User: How can a nanobody grip a surface that mixes prolines and aromatic rings with charged side chains and exposed backbone? The target is 3-hydroxyanthranilate 3,4-dioxygenase.

Target sequence: MLPAPLNLQAWIEEHRHLLKPPVGNKCIYDGDFIVMVVGGPNARTDFHWDEGPEWFYQLEGEMVLRVQEHPHGGPGAVRDIPIRAGEIFLLPPRVPHSPQRLPGSVGLVVERRRQAHEDDGLLWYCERCNHKLYEEFFHLRDIEQDFPPVFDRFYGSEERRTCKHCGHLNPRPARYDPQPDSLADIT

Starting nanobody: EVQLVESGGGLVQPGGSLRLSCAASGFTLSSINYIGWVRRAPGKGEELVARISPKAGITSYADSVKGRFTISADISKNTAYLQMNSLRVEDTAVYYCAKMGFSYFSGEIGIDYWGQGTLVTVSS

Modelled complex:
């Protein structure tokens, strides 16, 4: 028996509380296609790399997809791609990218299921000169379990956050230090 | 199924020490992102005191306790600890163990389960 069509706008209104910090997203289909609704704002400086393409459709508000056109980084490698409400964008495989989502924005992201031989990557680039600071590649099984140790290994190391080209010590996000009012539920 | 059971609270004089324990069940410390301690003083809000990443061994502390408190985790006993030295009257609070998670999409770290709390009273 086939399921009924999903009314996406009604679904968004029902789940809008998840489409912002501290959660930021909800997966609506998780099969050969992975379909997620993602909101903003976000507080990320990492770049993601995957072996499949990623399809973006901006439903509300705007985002900027920051990409590294030269994976080694350096001057001139960064391109900012604005994606506005009503627009679609297909990101080719193996392009490091960092979504910058504005407050109140809502988008769709479609990815494909990873095959057993495929890896995902997380990369960081110097905020001053854009040379690569650190990268890790691994077989992704579960974002919520597999990504955080990589973030910890990068942000917990002053050596890794220090740019080998320009000497700049890149900051770590505030979430790595306890905050008096930073107690939020996440899922 | 998830449980966090705190112990080790009590009455202590200023300048004294206490060691809090948080026994975890329903999950292993090796499988989670973070575990930490939150305190709530009578009539006051909540303060995240300390956090540890058991996988990465990375710790973080509130400014109010740096140099006095030490968080640690014993994977083999599935237990987190908070060693509290040089205690002050303002450290008086109910201390809660907290299991904490990470949301990649928003970039936030937050609490997904609270323990029941243990009272620490620092008084002459």
């Amino acid at each position: 028996m086939l399921p009924a069509p999903l009314n996406l706008q009604a679904w968004i209104e029902e789940h809008r509380h998840l489409l912002k910090p501290p959660v930021g997203n909800k997966c609506i289909y998780d099969g050969d296609f992975i379909v997620m609704v993602v909101g903003g704002p976000n507080a990320r400086t990492d770049f993601h790399w995957d072996e499949g393409p990623e399809w973006f459709y901006q439903l509300e508000g705007e985002m900027v997809l920051r990409v590294q056109e030269h994976p080694h980084g350096g001057p001139g490698a960064v391109r900012d791609i604005p994606i506005r409400a009503g627009e679609i964008f297909l990101l080719p495989p193996r392009v490091p990218h960092s979504p910058q989502r504005l407050p109140g924005s809502v988008g769709l992201v479609v990815e494909r299921r990873r095959q057993a031989h495929e890896d995902d990557g997380l990369l960081w680039y110097c905020e001053r000169c854009n040379h690569k600071l650190y990268e890790e590649f691994f077989h992704l099984r579960d974002i919520e379990q597999d990504f955080p140790p990589v973030f910890d290994r990068f942000y917990g190391s002053e050596e890794r956050r220090t740019c080998k080209h320009c000497g700049h010590l890149n900051p770590r996000p505030a979430r790595y230090d306890p905050q008096p009012d930073s107690l939020a539920d996440i899922t | 199924e998830v449980q966090l059971v705190e112990s080790g609270g009590g009455l202590v004089q200023p300048g004294g020490s206490l060691r809090l324990s948080c026994a975890a069940s329903g999950f292993t410390l090796s499988s989670i992102n973070y575990i930490g301690w939150v305190r709530r003083a009578p009539g006051k809000g909540e303060e995240l005191v300390a956090r540890i990443s058991p996988k990465a061994g990375i710790t973080s502390y509130a400014d109010s306790v740096k140099g006095r408190f030490t968080i640690s985790a014993d994977i083999s006993k599935n237990t987190a600890y908070l060693q509290m030295n040089s205690l002050r009257v303002e450290d008086t609070a109910v201390y809660y163990c907290a299991k904490m998670g990470f949301s990649y999409f928003s970039g936030e770290i937050g609490i997904d389960y609270w323990g029941q709390g243990t009272l620490v009273t620092v008084s002459s």

Advisor: It must cover nonpolar patches while finding partners for the polar groups it buries. All structures and outcomes here come from a predictive model, and real binding may differ. Numbering is sequential along each chain, not an antibody scheme, and every replacement is in the binder.

User: What does Ser53 to His do in CDR2?

Advisor: Ser53 hydrogen-bonds to target Asp152. With histidine, the modelled interface improves greatly, making this the best design so far. His53 and binder Ile58 now rest against target Pro149, so a longer polar side chain may fit better.

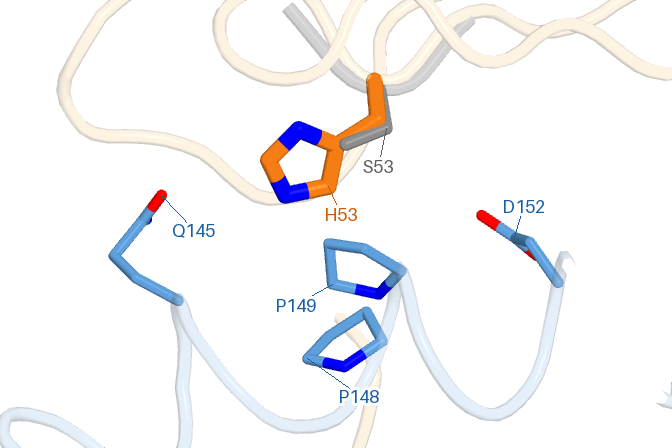
Ser53 to His near target Pro149 and Asp152, with the old side chain gray, the new orange and target residues blue. Throughout, dashed lines are the polar contacts of just the one model drawn; the text goes by what most predictions agree on, which may be fewer bonds.

User: What about His53 to Tyr with Phe105 to Ala?

Advisor: His53 touches target Pro149, while Phe105 in CDR3 covers target Gly24, Asn25, Met36 and Val38. This is a far poorer predicted binder, with no reliable placement. Losing the Phe105 ring is a plausible cause, but Tyr53 may contribute.

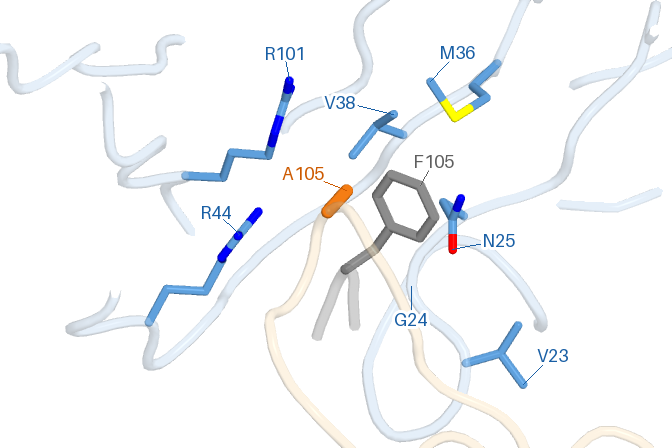
Phe105 to Ala beside target Gly24, Asn25, Met36 and Val38.

User: And Phe102 to Ile with Glu108 to Tyr, in CDR3?

Advisor: Phe102 contacts target Pro148 and Phe151; Glu108 touches target Pro21 and Pro22 and pairs with Arg175. The modelled interface deteriorates sharply. Both new residues find contacts, but the binder shifts, losing that salt bridge and several CDR1 hydrogen bonds. Either replacement could be responsible.

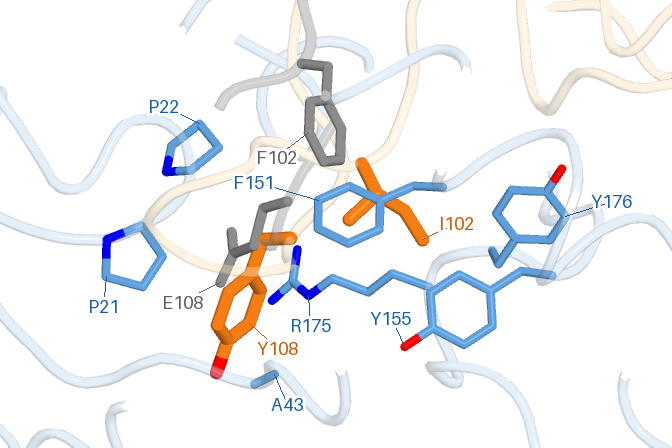
Phe102 to Ile and Glu108 to Tyr near target Pro22, Phe151 and Arg175.

User: How do Ser30 to Asn and Tyr34 to Glu fare in CDR1?

Advisor: Ser30 grazes target Gln145; Tyr34 touches target Pro148 and hydrogen-bonds to Asp152. The pair is predicted to diminish binding greatly, leaving the pose uncertain. Glu34 may repel target Asp152, though its effect is not isolated.

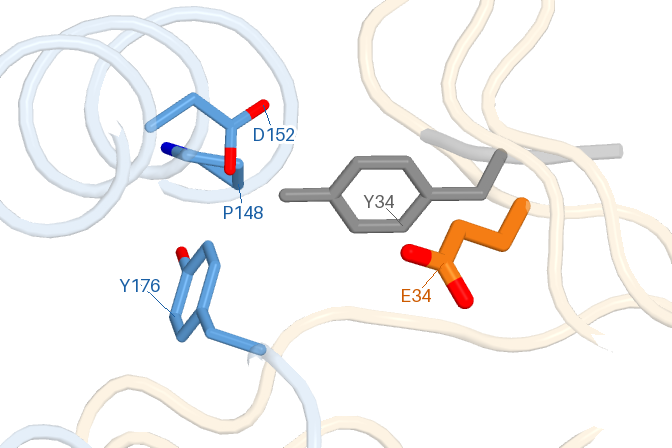
Tyr34 to Glu near target Pro148 and Asp152.

User: What about Ile109 to Trp in CDR3?

Advisor: Ile109 lies against target Tyr176. Tryptophan makes a much poorer predicted binder. It keeps that contact, so the contacts leave the drop unexplained.

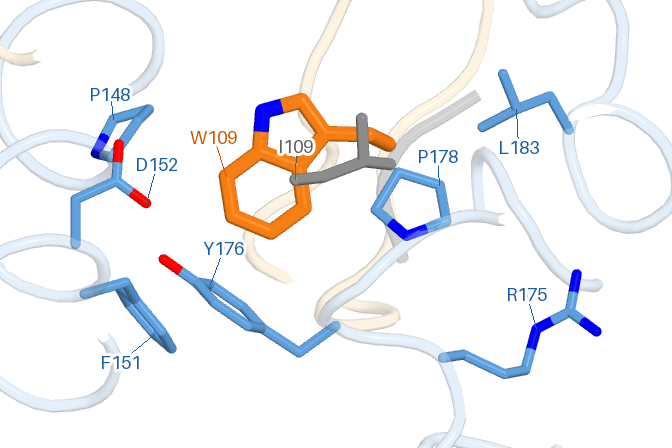
Ile109 to Trp near target Tyr176 and Pro178.

User: And Ile32 to Leu in CDR1?

Advisor: Ile32 only brushes target Gln145. The modelled interface deteriorates severely, and no dependable pose emerges. So slight a contact does not explain this; perhaps isoleucine's branching supports the loop's shape.

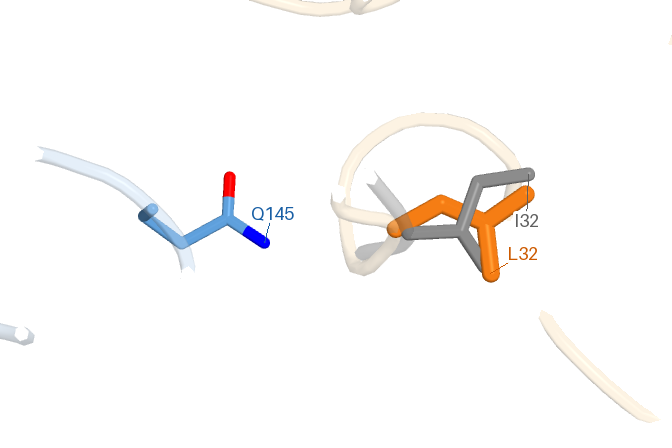
Ile32 to Leu beside target Gln145.

User: What happens with Tyr104 to Glu in CDR3?

Advisor: Tyr104 hydrogen-bonds to target Arg44 and contacts Ile143, Phe147 and Phe151. In this design, glutamate is predicted to diminish binding greatly. Its backbone bonds to target Arg44, and it reaches target Asn25 and Ile143 but neither phenylalanine. It may be burying charge without a salt bridge.

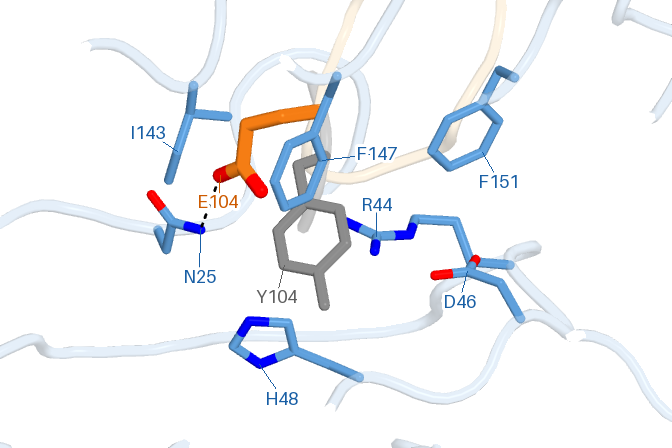
Tyr104 to Glu among target Asn25, Arg44, Ile143 and Phe147.

User: What does Asn33 to Tyr do in CDR1?

Advisor: Asn33 hydrogen-bonds to the backbone of target Glu144. Tyrosine gives a far poorer predicted binder, whose position on the target is uncertain. The large ring may not fit this close to the target's helix.

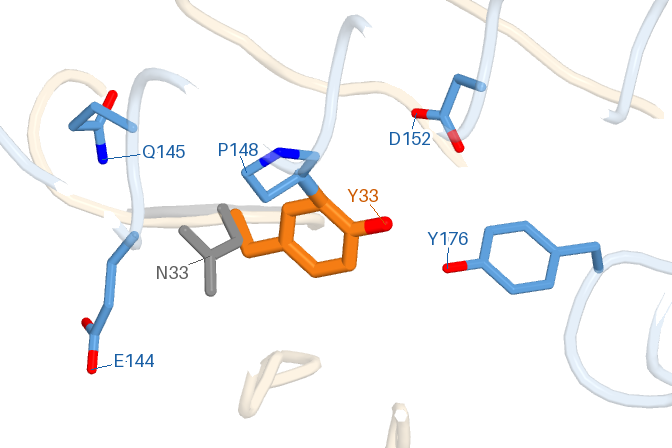
Asn33 to Tyr near target Glu144, Gln145 and Pro148.

User: And His53 to Asn with Glu108 to Asp?

Advisor: His53 meets target Pro149, and Glu108 pairs with target Arg175. Predicted binding is essentially unchanged, so neither replacement is kept. Asn53 skims target Pro148 and Pro149, and Asp108 preserves the salt bridge, suggesting similar polar chemistry suffices.

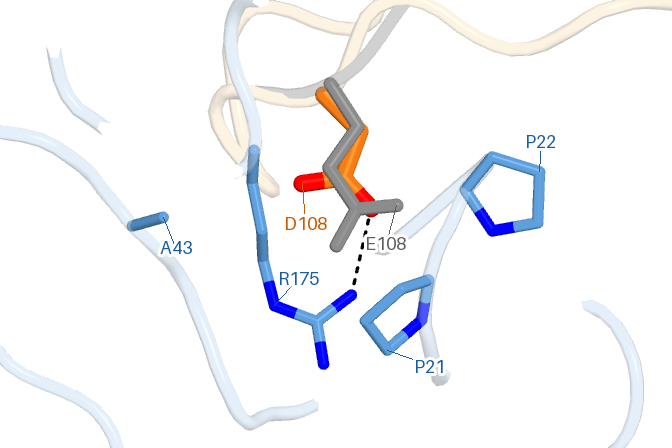
Glu108 to Asp near target Pro22 and Arg175.

User: What about Asn33 to Pro in CDR1 with Gly107 to Ile in CDR3?

Advisor: Asn33 bonds to the backbone of target Glu144, and Gly107 hardly reaches target Arg44. This better predicted binder becomes the best design so far. Pro33 meets target Pro148, while Ile107 nestles among target Arg44, Phe151, Pro173 and Tyr176. Added nonpolar contact at either position may explain the gain.

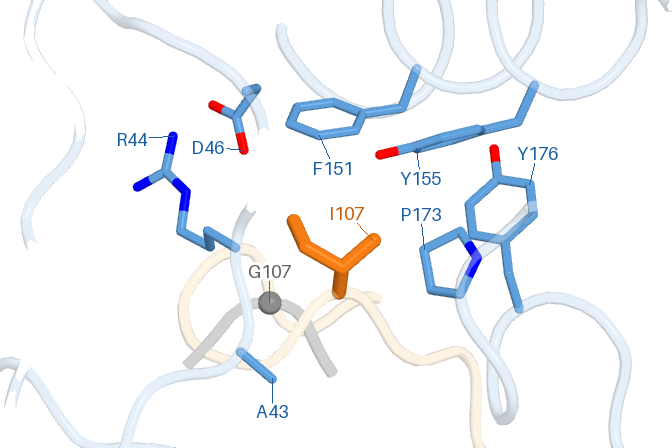
Gly107 to Ile among target Arg44, Phe151, Pro173 and Tyr176.

User: How does His53 to Phe fare?

Advisor: His53 now bonds to the backbone of target Gln145 besides touching Pro149. The modelled interface deteriorates. Phenylalanine touches both residues but cannot make that hydrogen bond, which probably matters.

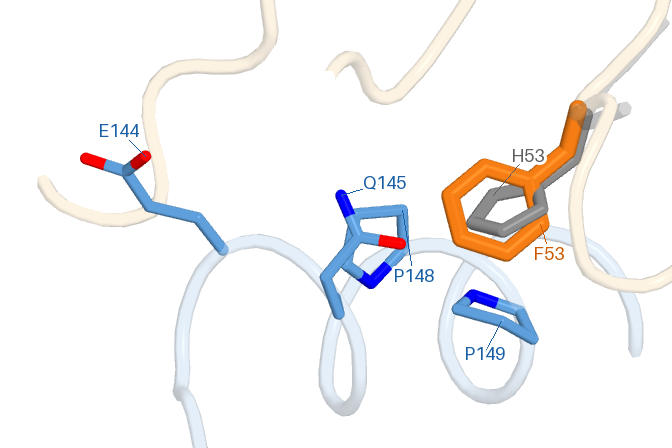
His53 to Phe near target Gln145 and Pro149.

User: And Ser103 to Ile with Tyr104 to Asp, in CDR3?

Advisor: Ser103 bonds to the backbone of target Pro22; Tyr104 contacts target Asn25, Ile143 and Phe147. The result is a poorer predicted binder. Asp104 gains a salt bridge to target Arg44, while Ile103 touches target Pro22 and Ile186. Losing serine's hydrogen bond may outweigh those gains.

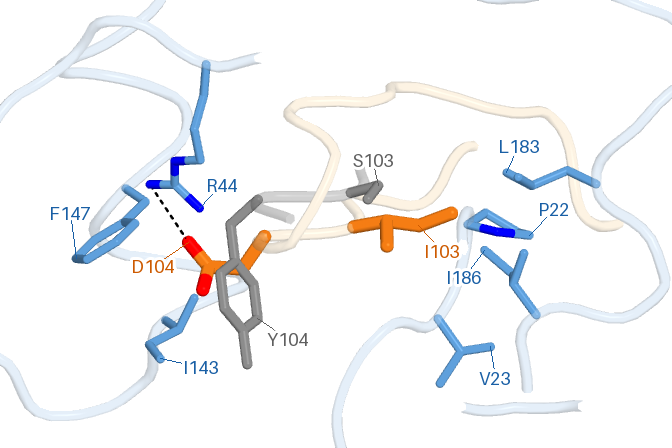
Ser103 to Ile and Tyr104 to Asp near target Pro22 and Arg44.

User: What does Ile109 to Tyr do?

Advisor: Ile109 touches target Tyr176 and pairs backbone to backbone with Arg175. Tyrosine is predicted to diminish binding. It bonds to target Asp152 but loses the backbone pairing. Given the tryptophan result, large rings may fit poorly here.

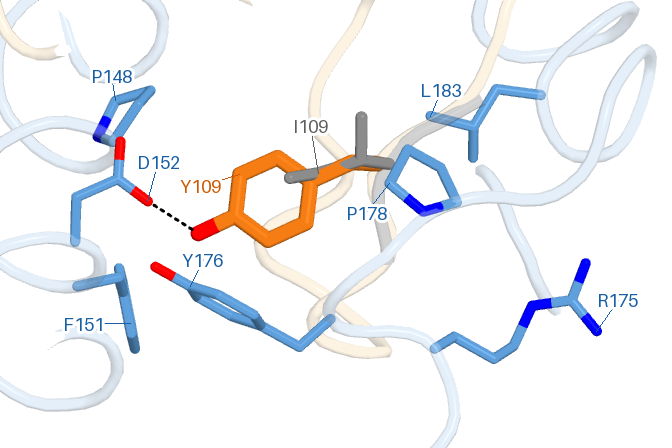
Ile109 to Tyr near target Asp152, Arg175 and Tyr176.

User: And Ser31 to Asp in CDR1?

Advisor: Ser31 bonds through its backbone to target Gln145. The modelled interface holds steady, and serine stays. Aspartate makes the same bond, so the side chain seems to matter little.

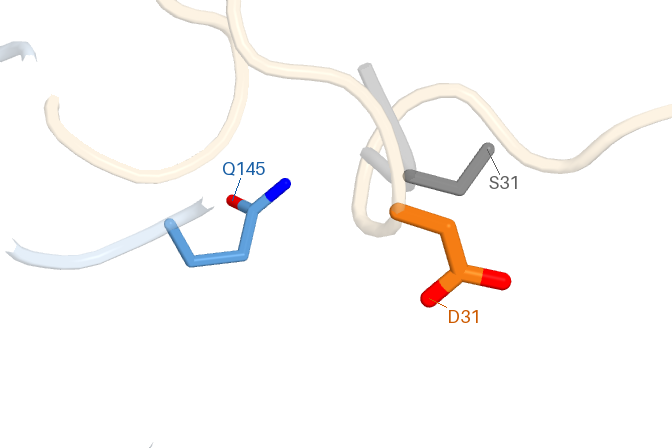
Ser31 to Asp beside target Gln145.

User: What about Gly101 to Ser with Tyr104 to Glu, in CDR3?

Advisor: Gly101 has no lasting target contact; Tyr104 lies against target Asn25, Ile143 and Phe147. The pair is predicted to boost binding and gives the best design so far. Glu104 now forms a salt bridge with target Arg44 while retaining Ile143 and Phe147. Ser101 makes no stable contact, but it or the inherited binder Pro33 and Ile107 may position glutamate differently than before.

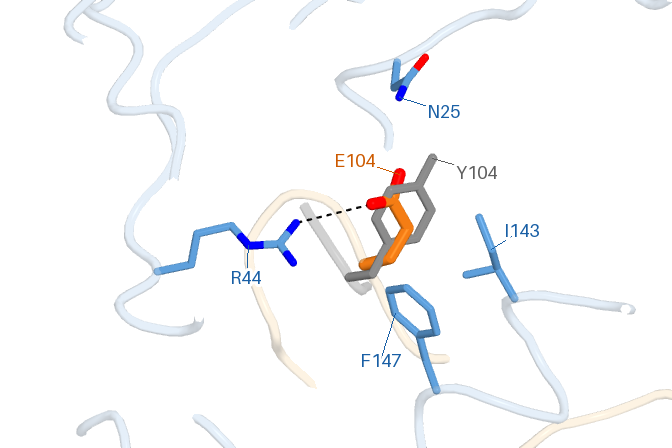
Tyr104 to Glu near target Asn25, Arg44, Ile143 and Phe147.

User: And Glu104 to Tyr with Glu108 to Met?

Advisor: Glu104 pairs with target Arg44, while Glu108 now only skirts the target around Pro22 and Arg175. The modelled interface deteriorates. Tyr104 hydrogen-bonds to target Arg44 and Asp46, and Met108 touches target Pro22 and Arg175. Removing negative charge near these arginines may be the cost, though the two replacements cannot be separated.

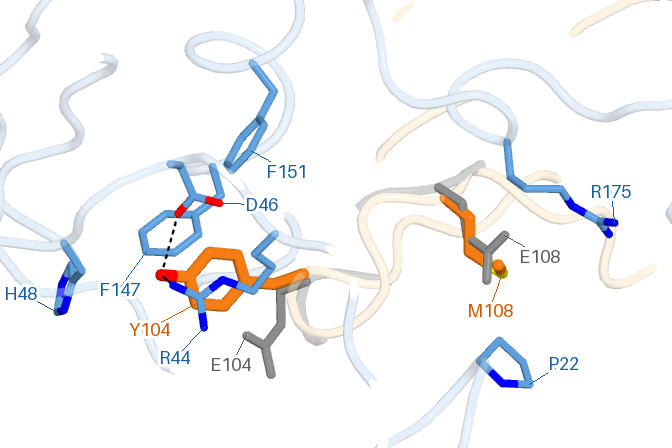
Glu104 to Tyr and Glu108 to Met near target Arg44, Asp46 and Arg175.

User: How do Arg51 to Phe and Ile58 to Glu fare in CDR2?

Advisor: Arg51 forms salt bridges with target Asp152 and Asp177; Ile58 covers target Pro149, Asp152 and Arg153. This is a far poorer predicted binder that cannot be placed reliably. Removing a positive charge and adding a negative one probably suits these aspartates badly.

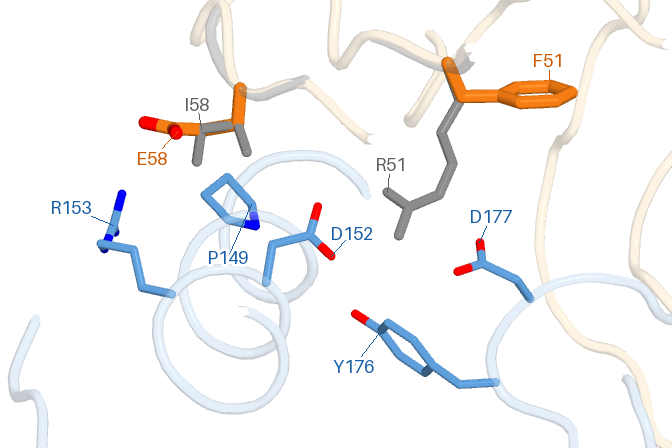
Arg51 to Phe and Ile58 to Glu, overlaid on the earlier pose, near target Asp152 and Asp177.

User: What about Ile107 to Trp?

Advisor: Ile107 sits among target Arg44, Phe151 and Tyr176. The modelled interface deteriorates greatly. Trp107 loses target Tyr176, and binder Arg51 loses its bridge to target Asp177, suggesting the bulky ring displaces neighbouring contacts.

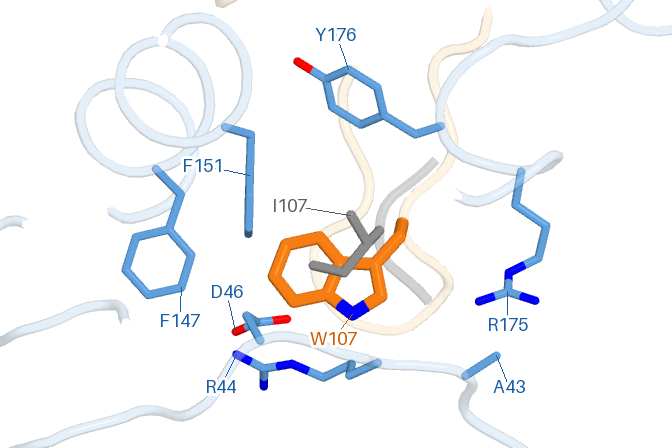
Ile107 to Trp among target Arg44, Phe151 and Tyr176.

User: Which design is best overall?

Advisor: The one carrying Pro33, His53, Ser101, Glu104 and Ile107, a far better predicted binder than the start.

Its sequence: EVQLVESGGGLVQPGGSLRLSCAASGFTLSSIPYIGWVRRAPGKGEELVARIHPKAGITSYADSVKGRFTISADISKNTAYLQMNSLRVEDTAVYYCAKMSFSEFSIEIGIDYWGQGTLVTVSS

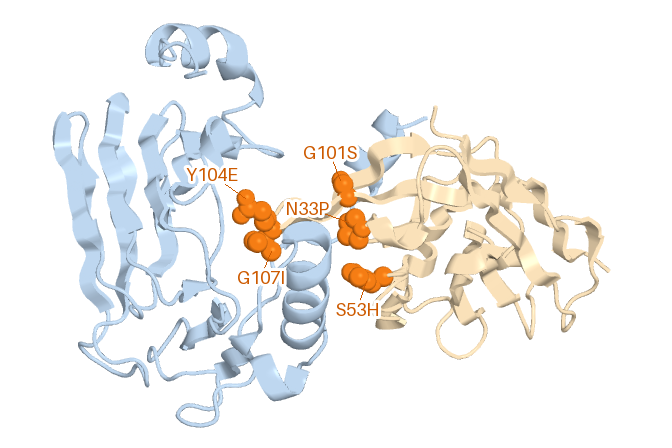
The final complex, with the target pale blue, the binder pale orange and changed side chains as orange spheres.

User: What does this target want from a binder?

Advisor: The predictions favor nonpolar CDR3 side chains: Phe102 against target Pro148 and Phe151, Phe105 over target Gly24 and Val38, and Ile107 and Ile109 beside target Tyr176. Around them, they favor polar residues at binder positions 53 and 103, with binder Tyr34 and Arg51 facing target Asp152. Binder Glu104 is favored only in a setting where it pairs with target Arg44.

They disfavor large rings at binder positions 107 and 109, phenylalanine at 53, leucine at 32 and tyrosine at 33. Paired replacements also caution against stripping the rings from binder Phe102 or Phe105, or placing acids near target Asp152.